The target is a YlxR domain-containing protein from Chloroflexota.

Target sequence: MPKNRHVPERSCVACGAKMPKSQLVRIVRTGQGPIIVDISGRESGRGAYLCHIPECWDRALGKGALERSFKQALSAQDLGTVQTYYESNIAPPATAP

Starting binder sequence: SEEERERQARLLERRILAAIREYRRTGRFSRRAILAVFMMTPEAYERFRAAGWSDAQIFEYLFERRERFFSRREFERLMRRLRRVLAQ

Predicted starting complex, target first:
Amino acid sequence: MPKNRHVPERSCVACGAKMPKSQLVRIVRTGQGPIIVDISGRESGRGAYLCHIPECWDRALGKGALERSFKQALSAQDLGTVQTYYESNIAPPATAP
Amino acid sequence: SEEERERQARLLERRILAAIREYRRTGRFSRRAILAVFMMTPEAYERFRAAGWSDAQIFEYLFERRERFFSRREFERLMRRLRRVLAQ
Repeated sequence: MPKNRHVPERSCVACGAKMPKSQLVRIVRTGQGPIIVDISGRESGRGAYLCHIPECWDRALGKGALERSFKQALSAQDLGTVQTYYESNIAPPATAP
Repeated sequence: SEEERERQARLLERRILAAIREYRRTGRFSRRAILAVFMMTPEAYERFRAAGWSDAQIFEYLFERRERFFSRREFERLMRRLRRVLAQ
């Protein structure tokens, strides 16, 4: 299948790596509203992008990379939204019981 | 906000209860239900499966990580229902 020749690139806010934005997770702040994980890529607002790498999410959640990108503190509920996505989709699975 | 937490809780509760009803009828959680309930990517699901997790184990594990969306009483009630069907 032909590929899109003009796929925009973005940088991960944690590690700085540049890659097509389709290979990153987009996190968006909807105006002055809540942070969401933008699965479709269609949400309006300022976006921050993260690799699928757990270490980048640790920096985003624990070391303030996401807050620096949005230039604003994140509420506990916003951090919970990001944490929940991390736990389901990014964190390596624990050993099966 | 409290309104956002409540909306997230009601949606998640509805999806959990629907999945439990399906489990009672069929004896399993479908892949599609797991992905929908937990907003899980197919790639993440396959990583759990490759690591030896059953669908029931994945469902219970990920639901445990959603405690923050519920009051203690609500969460304990839902967890009891889930564990009861898994024990059958």

Every structure and effect on binding described here is computed by a structure prediction model, so each is presumably a fair guess, but none is a measurement.

## Step 1: R68Q

What does R68Q do in the binder's fourth helix? Predicted binding is weaker. R68 lies against target G80 and Q83 and forms a salt bridge with E87, whereas the variant cannot be placed reliably on the target. Neutral glutamine cannot supply that charge pairing, which may explain the loss.

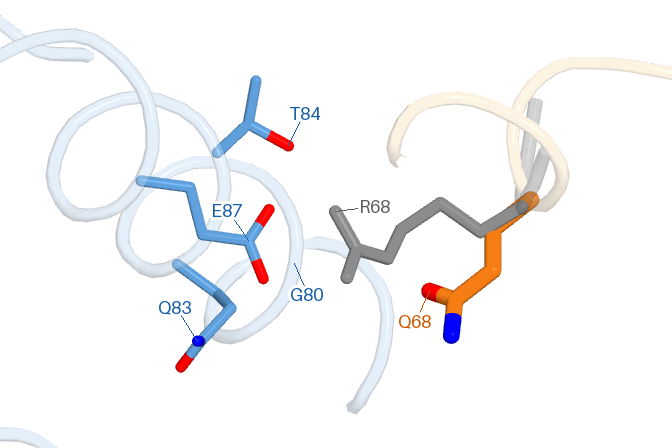
R68Q is overlaid on the parent's pose near target G80, Q83, T84 and E87, with the old side chain gray, the new one orange and target residues blue. Throughout, dashed lines are the polar contacts of just the one model drawn; some don't hold up in repeat predictions, and the text doesn't count them.

## Step 2: A44N

How does the third helix respond to A44N? The replacement is expected to hurt. Binder A44 rests against target N89, and with asparagine the binding mode becomes uncertain. A larger, polar side chain probably fits poorly here.

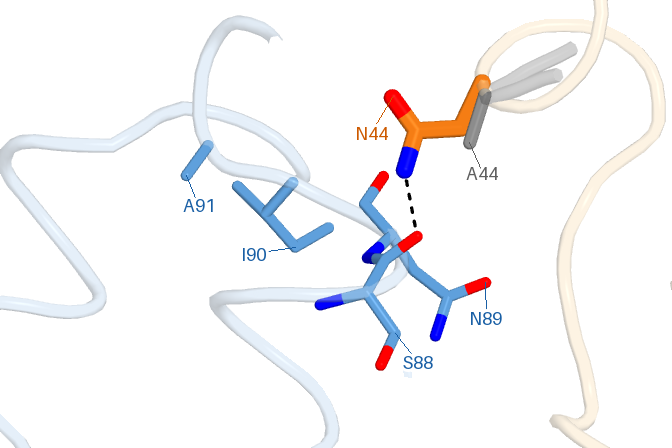
A44N is shown with target S88, N89, I90 and A91.

## Step 3: R47K and Q57F

What happens when R47K in the third helix joins Q57F in the fourth? Together they are predicted to destabilize the complex. Binder R47 hydrogen bonds to the backbone of target N89 and touches P93, while binder Q57 meets target P97. Lysine may not reproduce arginine's bonding geometry, but the variant's placement is unreliable and either replacement could be responsible.

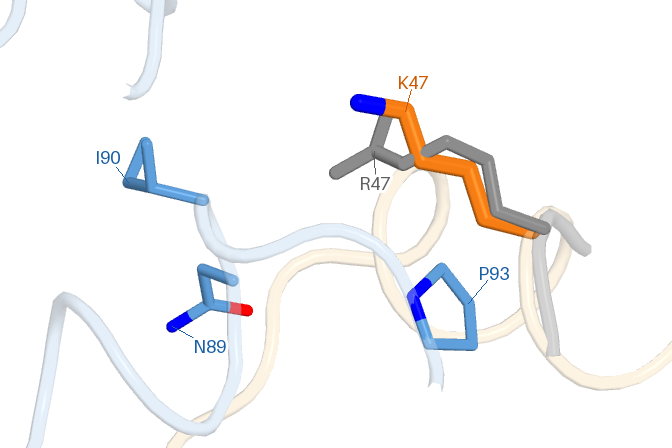
R47K is overlaid on the parent's pose beside target N89, I90 and P93.

## Step 4: T41N and R68Q

How does R68Q fare alongside the loop replacement T41N? The pair is predicted to be harmful. In the parent sequence, the backbone of T41 hydrogen bonds to target N89, and binder R68 pairs with target E87. No dependable arrangement emerges for the variant. Since R68Q is unfavorable alone, this says little about T41N.

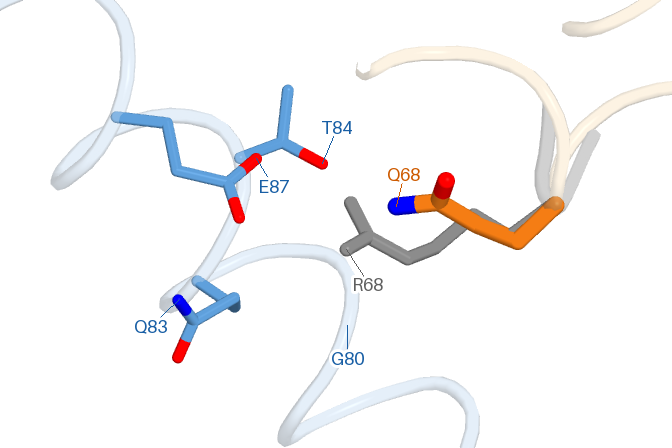
R68Q is laid onto the parent's pose with target G80, Q83, T84 and E87.

## Step 5: Q57W and R65E

What follows from Q57W and R65E, both in the fourth helix? Predicted binding is much weaker. Binder Q57 and R65 contact target P97 and E87, respectively. Glutamate at 65 could repel E87, and tryptophan could be too bulky at 57, but the variant's uncertain placement leaves both ideas open.

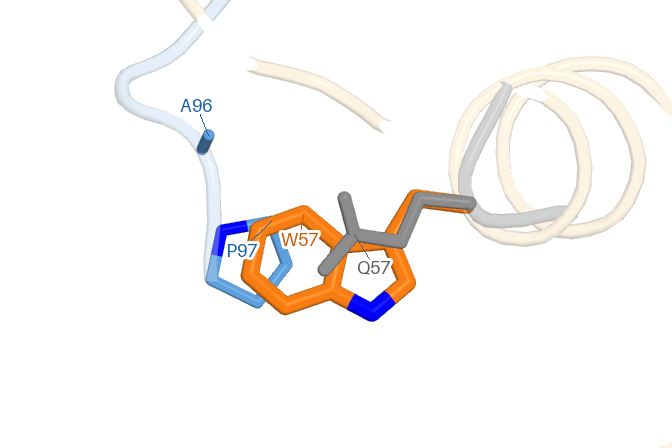
Q57W is overlaid on the parent's pose near target A96 and P97.

## Step 6: A51L

Does A51L in the third helix make a difference? It is predicted to be damaging. Binder A51 only grazes target P93 and A96. Leucine offers more nonpolar surface, yet the variant has no well-defined position on the target, so perhaps the branched side chain lacks room.

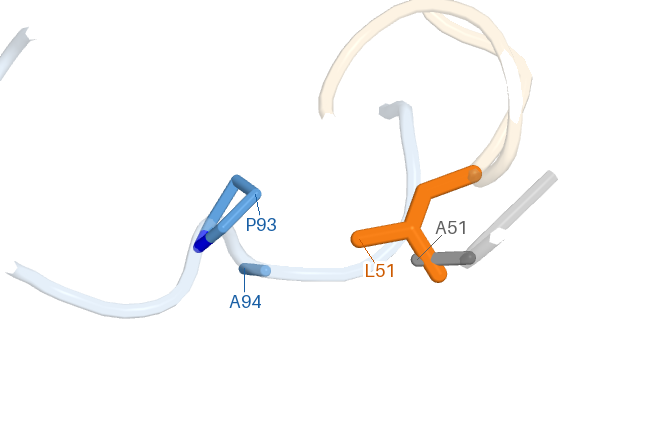
A51L appears beside target P93 and A94.

## Step 7: A44W and R47T

What if the third helix takes both A44W and R47T? They are expected to hurt badly, and the modelled complex becomes unreliable. Tryptophan may crowd target N89, where alanine fits, while threonine is probably too short to keep arginine's contacts with target N89 and P93. Their separate effects are unknown.

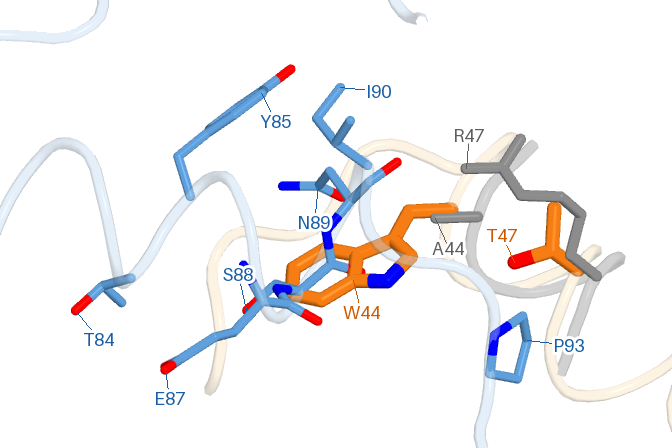
A44W and R47T are overlaid on the parent's pose among target residues including S88, N89, I90 and P93.

## Step 8: F38M and F48L

How do F38M in the second helix and F48L in the third affect the complex? They are predicted to destabilize it greatly. Binder F38 brushes target S88, and binder F48 lies against target P93. Aromatic rings pair well with proline and can also brace a binder's core. Either role might suffer, though the variant yields no trustworthy contacts to check.

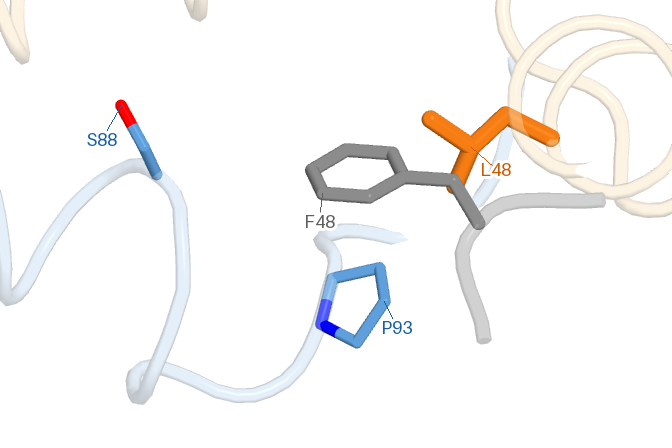
F48L is laid onto the parent's pose near target S88 and P93.

## Step 9: M39Q

What does M39Q do in the loop after the second helix? Predicted binding is stronger, and Q39 enters the parent sequence. Both methionine and glutamine hydrogen bond to target N89 through their own backbone, so the contacts do not explain the gain.

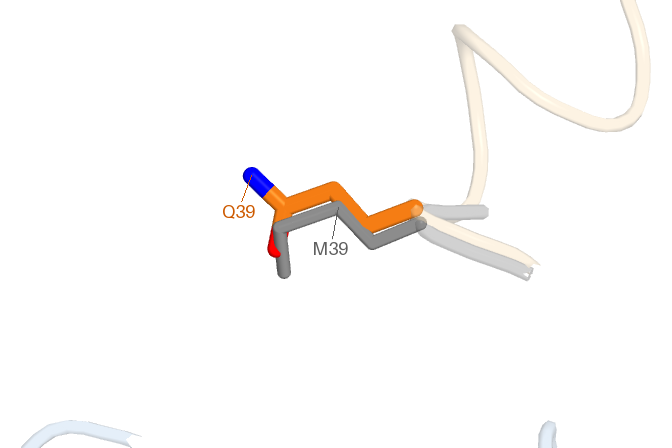
M39Q is shown with no target residue close enough to be drawn.

## Step 10: R5Y and F48W

What comes of combining R5Y in the first helix with F48W in the third? The pair is predicted to be highly advantageous, and both are carried forward.

Binder R5 touches target Q77. Y5 spreads across target G33, P34, S75, Q77 and D78, hydrogen bonds to R29 and D78, and bonds to Q77 through its own backbone. A ring with a polar tip seems well suited to this mixed surface. Nearby, binder S1 and E4 gain hydrogen bonds to the backbone of target Q32 and G33.

Binder W48 keeps the contact with target P93 and adds a hydrogen bond to the S88 backbone, which phenylalanine's ring cannot offer. Some contacts disappear, including the bond from binder R66 to target S88. This step alone cannot divide the credit.

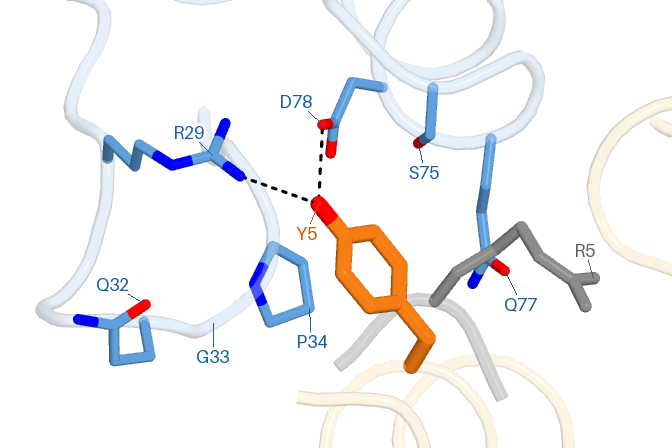
R5Y is shown with the old binder laid onto the new pose, amid target residues including R29, G33, P34, Q77 and D78.

## Step 11: Y5D

What is the effect of Y5D in the first helix? Predicted binding is far weaker. Tyrosine's broad network shrinks to a glancing contact with target Q77, and binder Q8 also loses its hold on that residue. Aspartate is probably too short to span the patch, and its charge may be unwelcome near target D78.

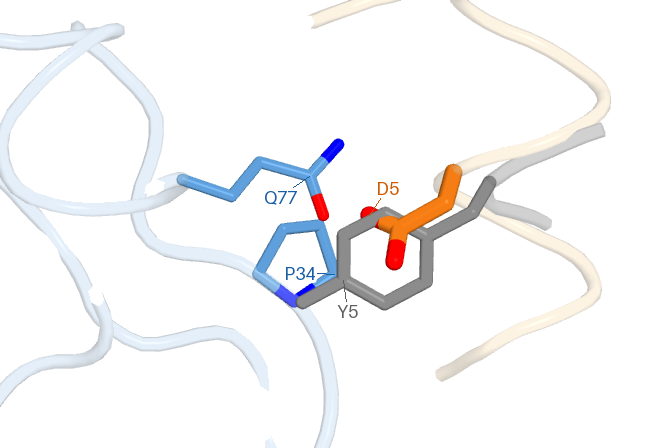
Y5D is shown near target P34 and Q77, with the old binder laid onto the new pose.

## Step 12: A44T and W53D

How does the binder fare with A44T in the third helix and W53D in the following loop? The combination is predicted to be very damaging, and its position on the target is unclear. Binder W53 hydrogen bonds to the backbone of target A94 and covers A96 and P97, a nonpolar stretch that likely suits aspartate poorly. Threonine may also crowd target N89, so neither takes sole blame.

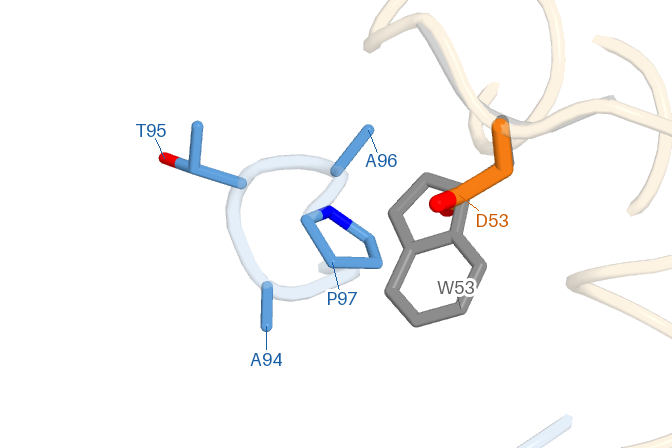
W53D is overlaid on the parent's pose beside target A94, T95, A96 and P97.

## Step 13: F69Y

Does F69Y in the fourth helix matter? It is expected to hurt considerably. Binder F69 sits against target Q77, G80 and T81, and tyrosine trades this packing for a hydrogen bond to T81. Binder Y5 also loses contacts with target G33 and S75 and its backbone bond to Q77, suggesting that the added hydroxyl shifts the wider interface.

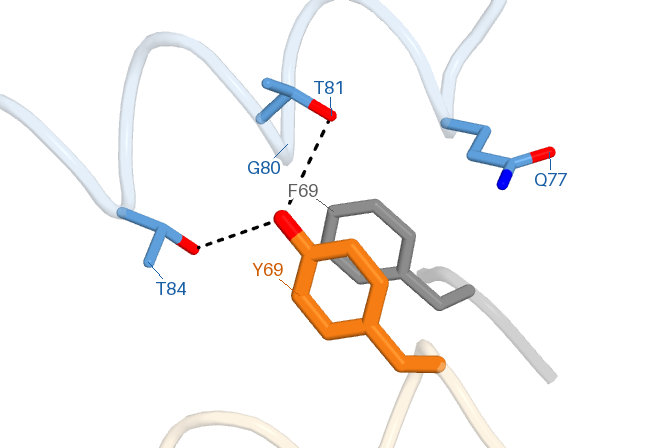
F69Y is shown with target Q77, G80, T81 and T84.

## Step 14: Y5S and F69G

What do Y5S and F69G do together? They are predicted to be very harmful. Serine only skims target P34 and Q77, and glycine hardly reaches Q77. Binder E4 and Q8 lose hydrogen bonds too. New contacts from binder M40 and L62 to target S88 apparently cannot make up for the missing rings.

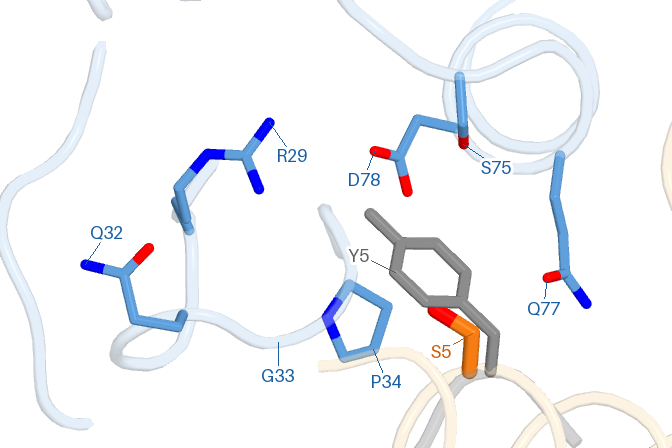
Y5S appears among target residues including R29, G33, P34, Q77 and D78.

## Step 15: A44G

How does the third helix respond to A44G? The replacement is predicted to stabilize the complex and joins the parent sequence. Alanine's packing against target N89 fades to light contact with S88 and N89. However, the backbone of binder F38 now hydrogen bonds to target S88, binder M40 settles against that serine, and binder Q39 switches a hydrogen bond from the backbone of target V37 to that of T81. Removing the methyl group may let these neighbors fit more closely.

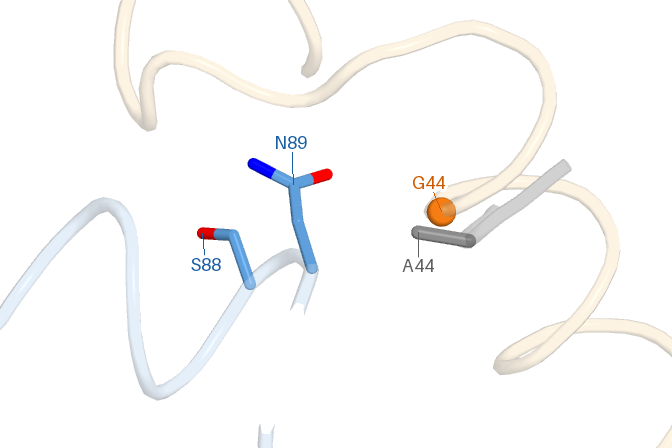
A44G is shown beside target S88 and N89.

## Step 16: Q57D and E67I

What results from Q57D and E67I in the fourth helix? The pair is predicted to be helpful, and both are kept. Binder position 57 still touches target P97, and position 67 has no consistent target contact before or after. Binder R66 gains target G80, while binder F69 leaves target Q77 for L79 and Q83, and binder Y5 loses target S75. The helix may sit differently, but the local contacts single out neither replacement.

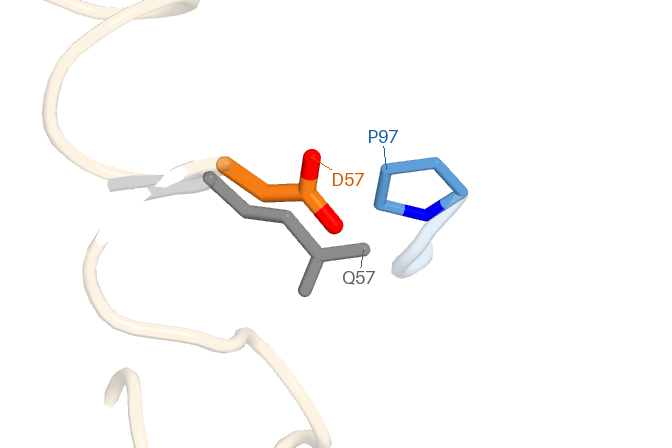
Q57D is shown next to target P97.

## The final design

The best design carries R5Y, M39Q, A44G, F48W, Q57D and E67I, and its predicted binding is much stronger than that of the starting binder.

Final sequence: SEEEYERQARLLERRILAAIREYRRTGRFSRRAILAVFQMTPEGYERWRAAGWSDADIFEYLFERRIRFFSRREFERLMRRLRRVLAQ

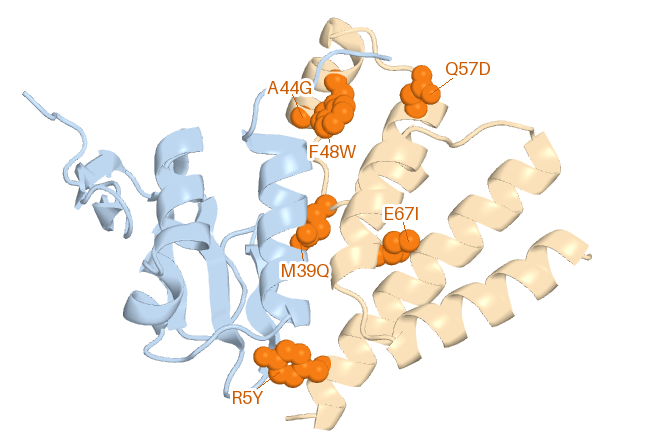
The whole final complex is shown with the target pale blue, the binder pale orange and the side chains that differ from the start as orange spheres.

The predictions favor aromatic side chains spread along the interface. At binder position 5, tyrosine links the target's R29 to P34 region with Q77 and D78. Tryptophans at 48 and 53 combine backbone hydrogen bonding with packing along the target's proline-rich tail, and phenylalanine at 69 suits the target helix around G80.

Polar contacts complete the modelled interface. The binder backbone at 38, 39 and 41 engages target S88 and N89, with glutamine favored over methionine at 39 and glycine the best residue tried at nearby 44. Binder R47 reaches the target backbone at N89 and A91, and binder R65 pairs with target E87. Binder D57 and I67 are supported only as a pair.

The predictions argue against larger side chains at binder position 44, leucine at 51, short polar residues at 5, tyrosine at 69 and, at least in the starting design, glutamine at 68. Less certainly, because these replacements come in pairs, they also discourage acidic residues at 53 or 65, aromatics at 57, and giving up R47 or the ring at 48.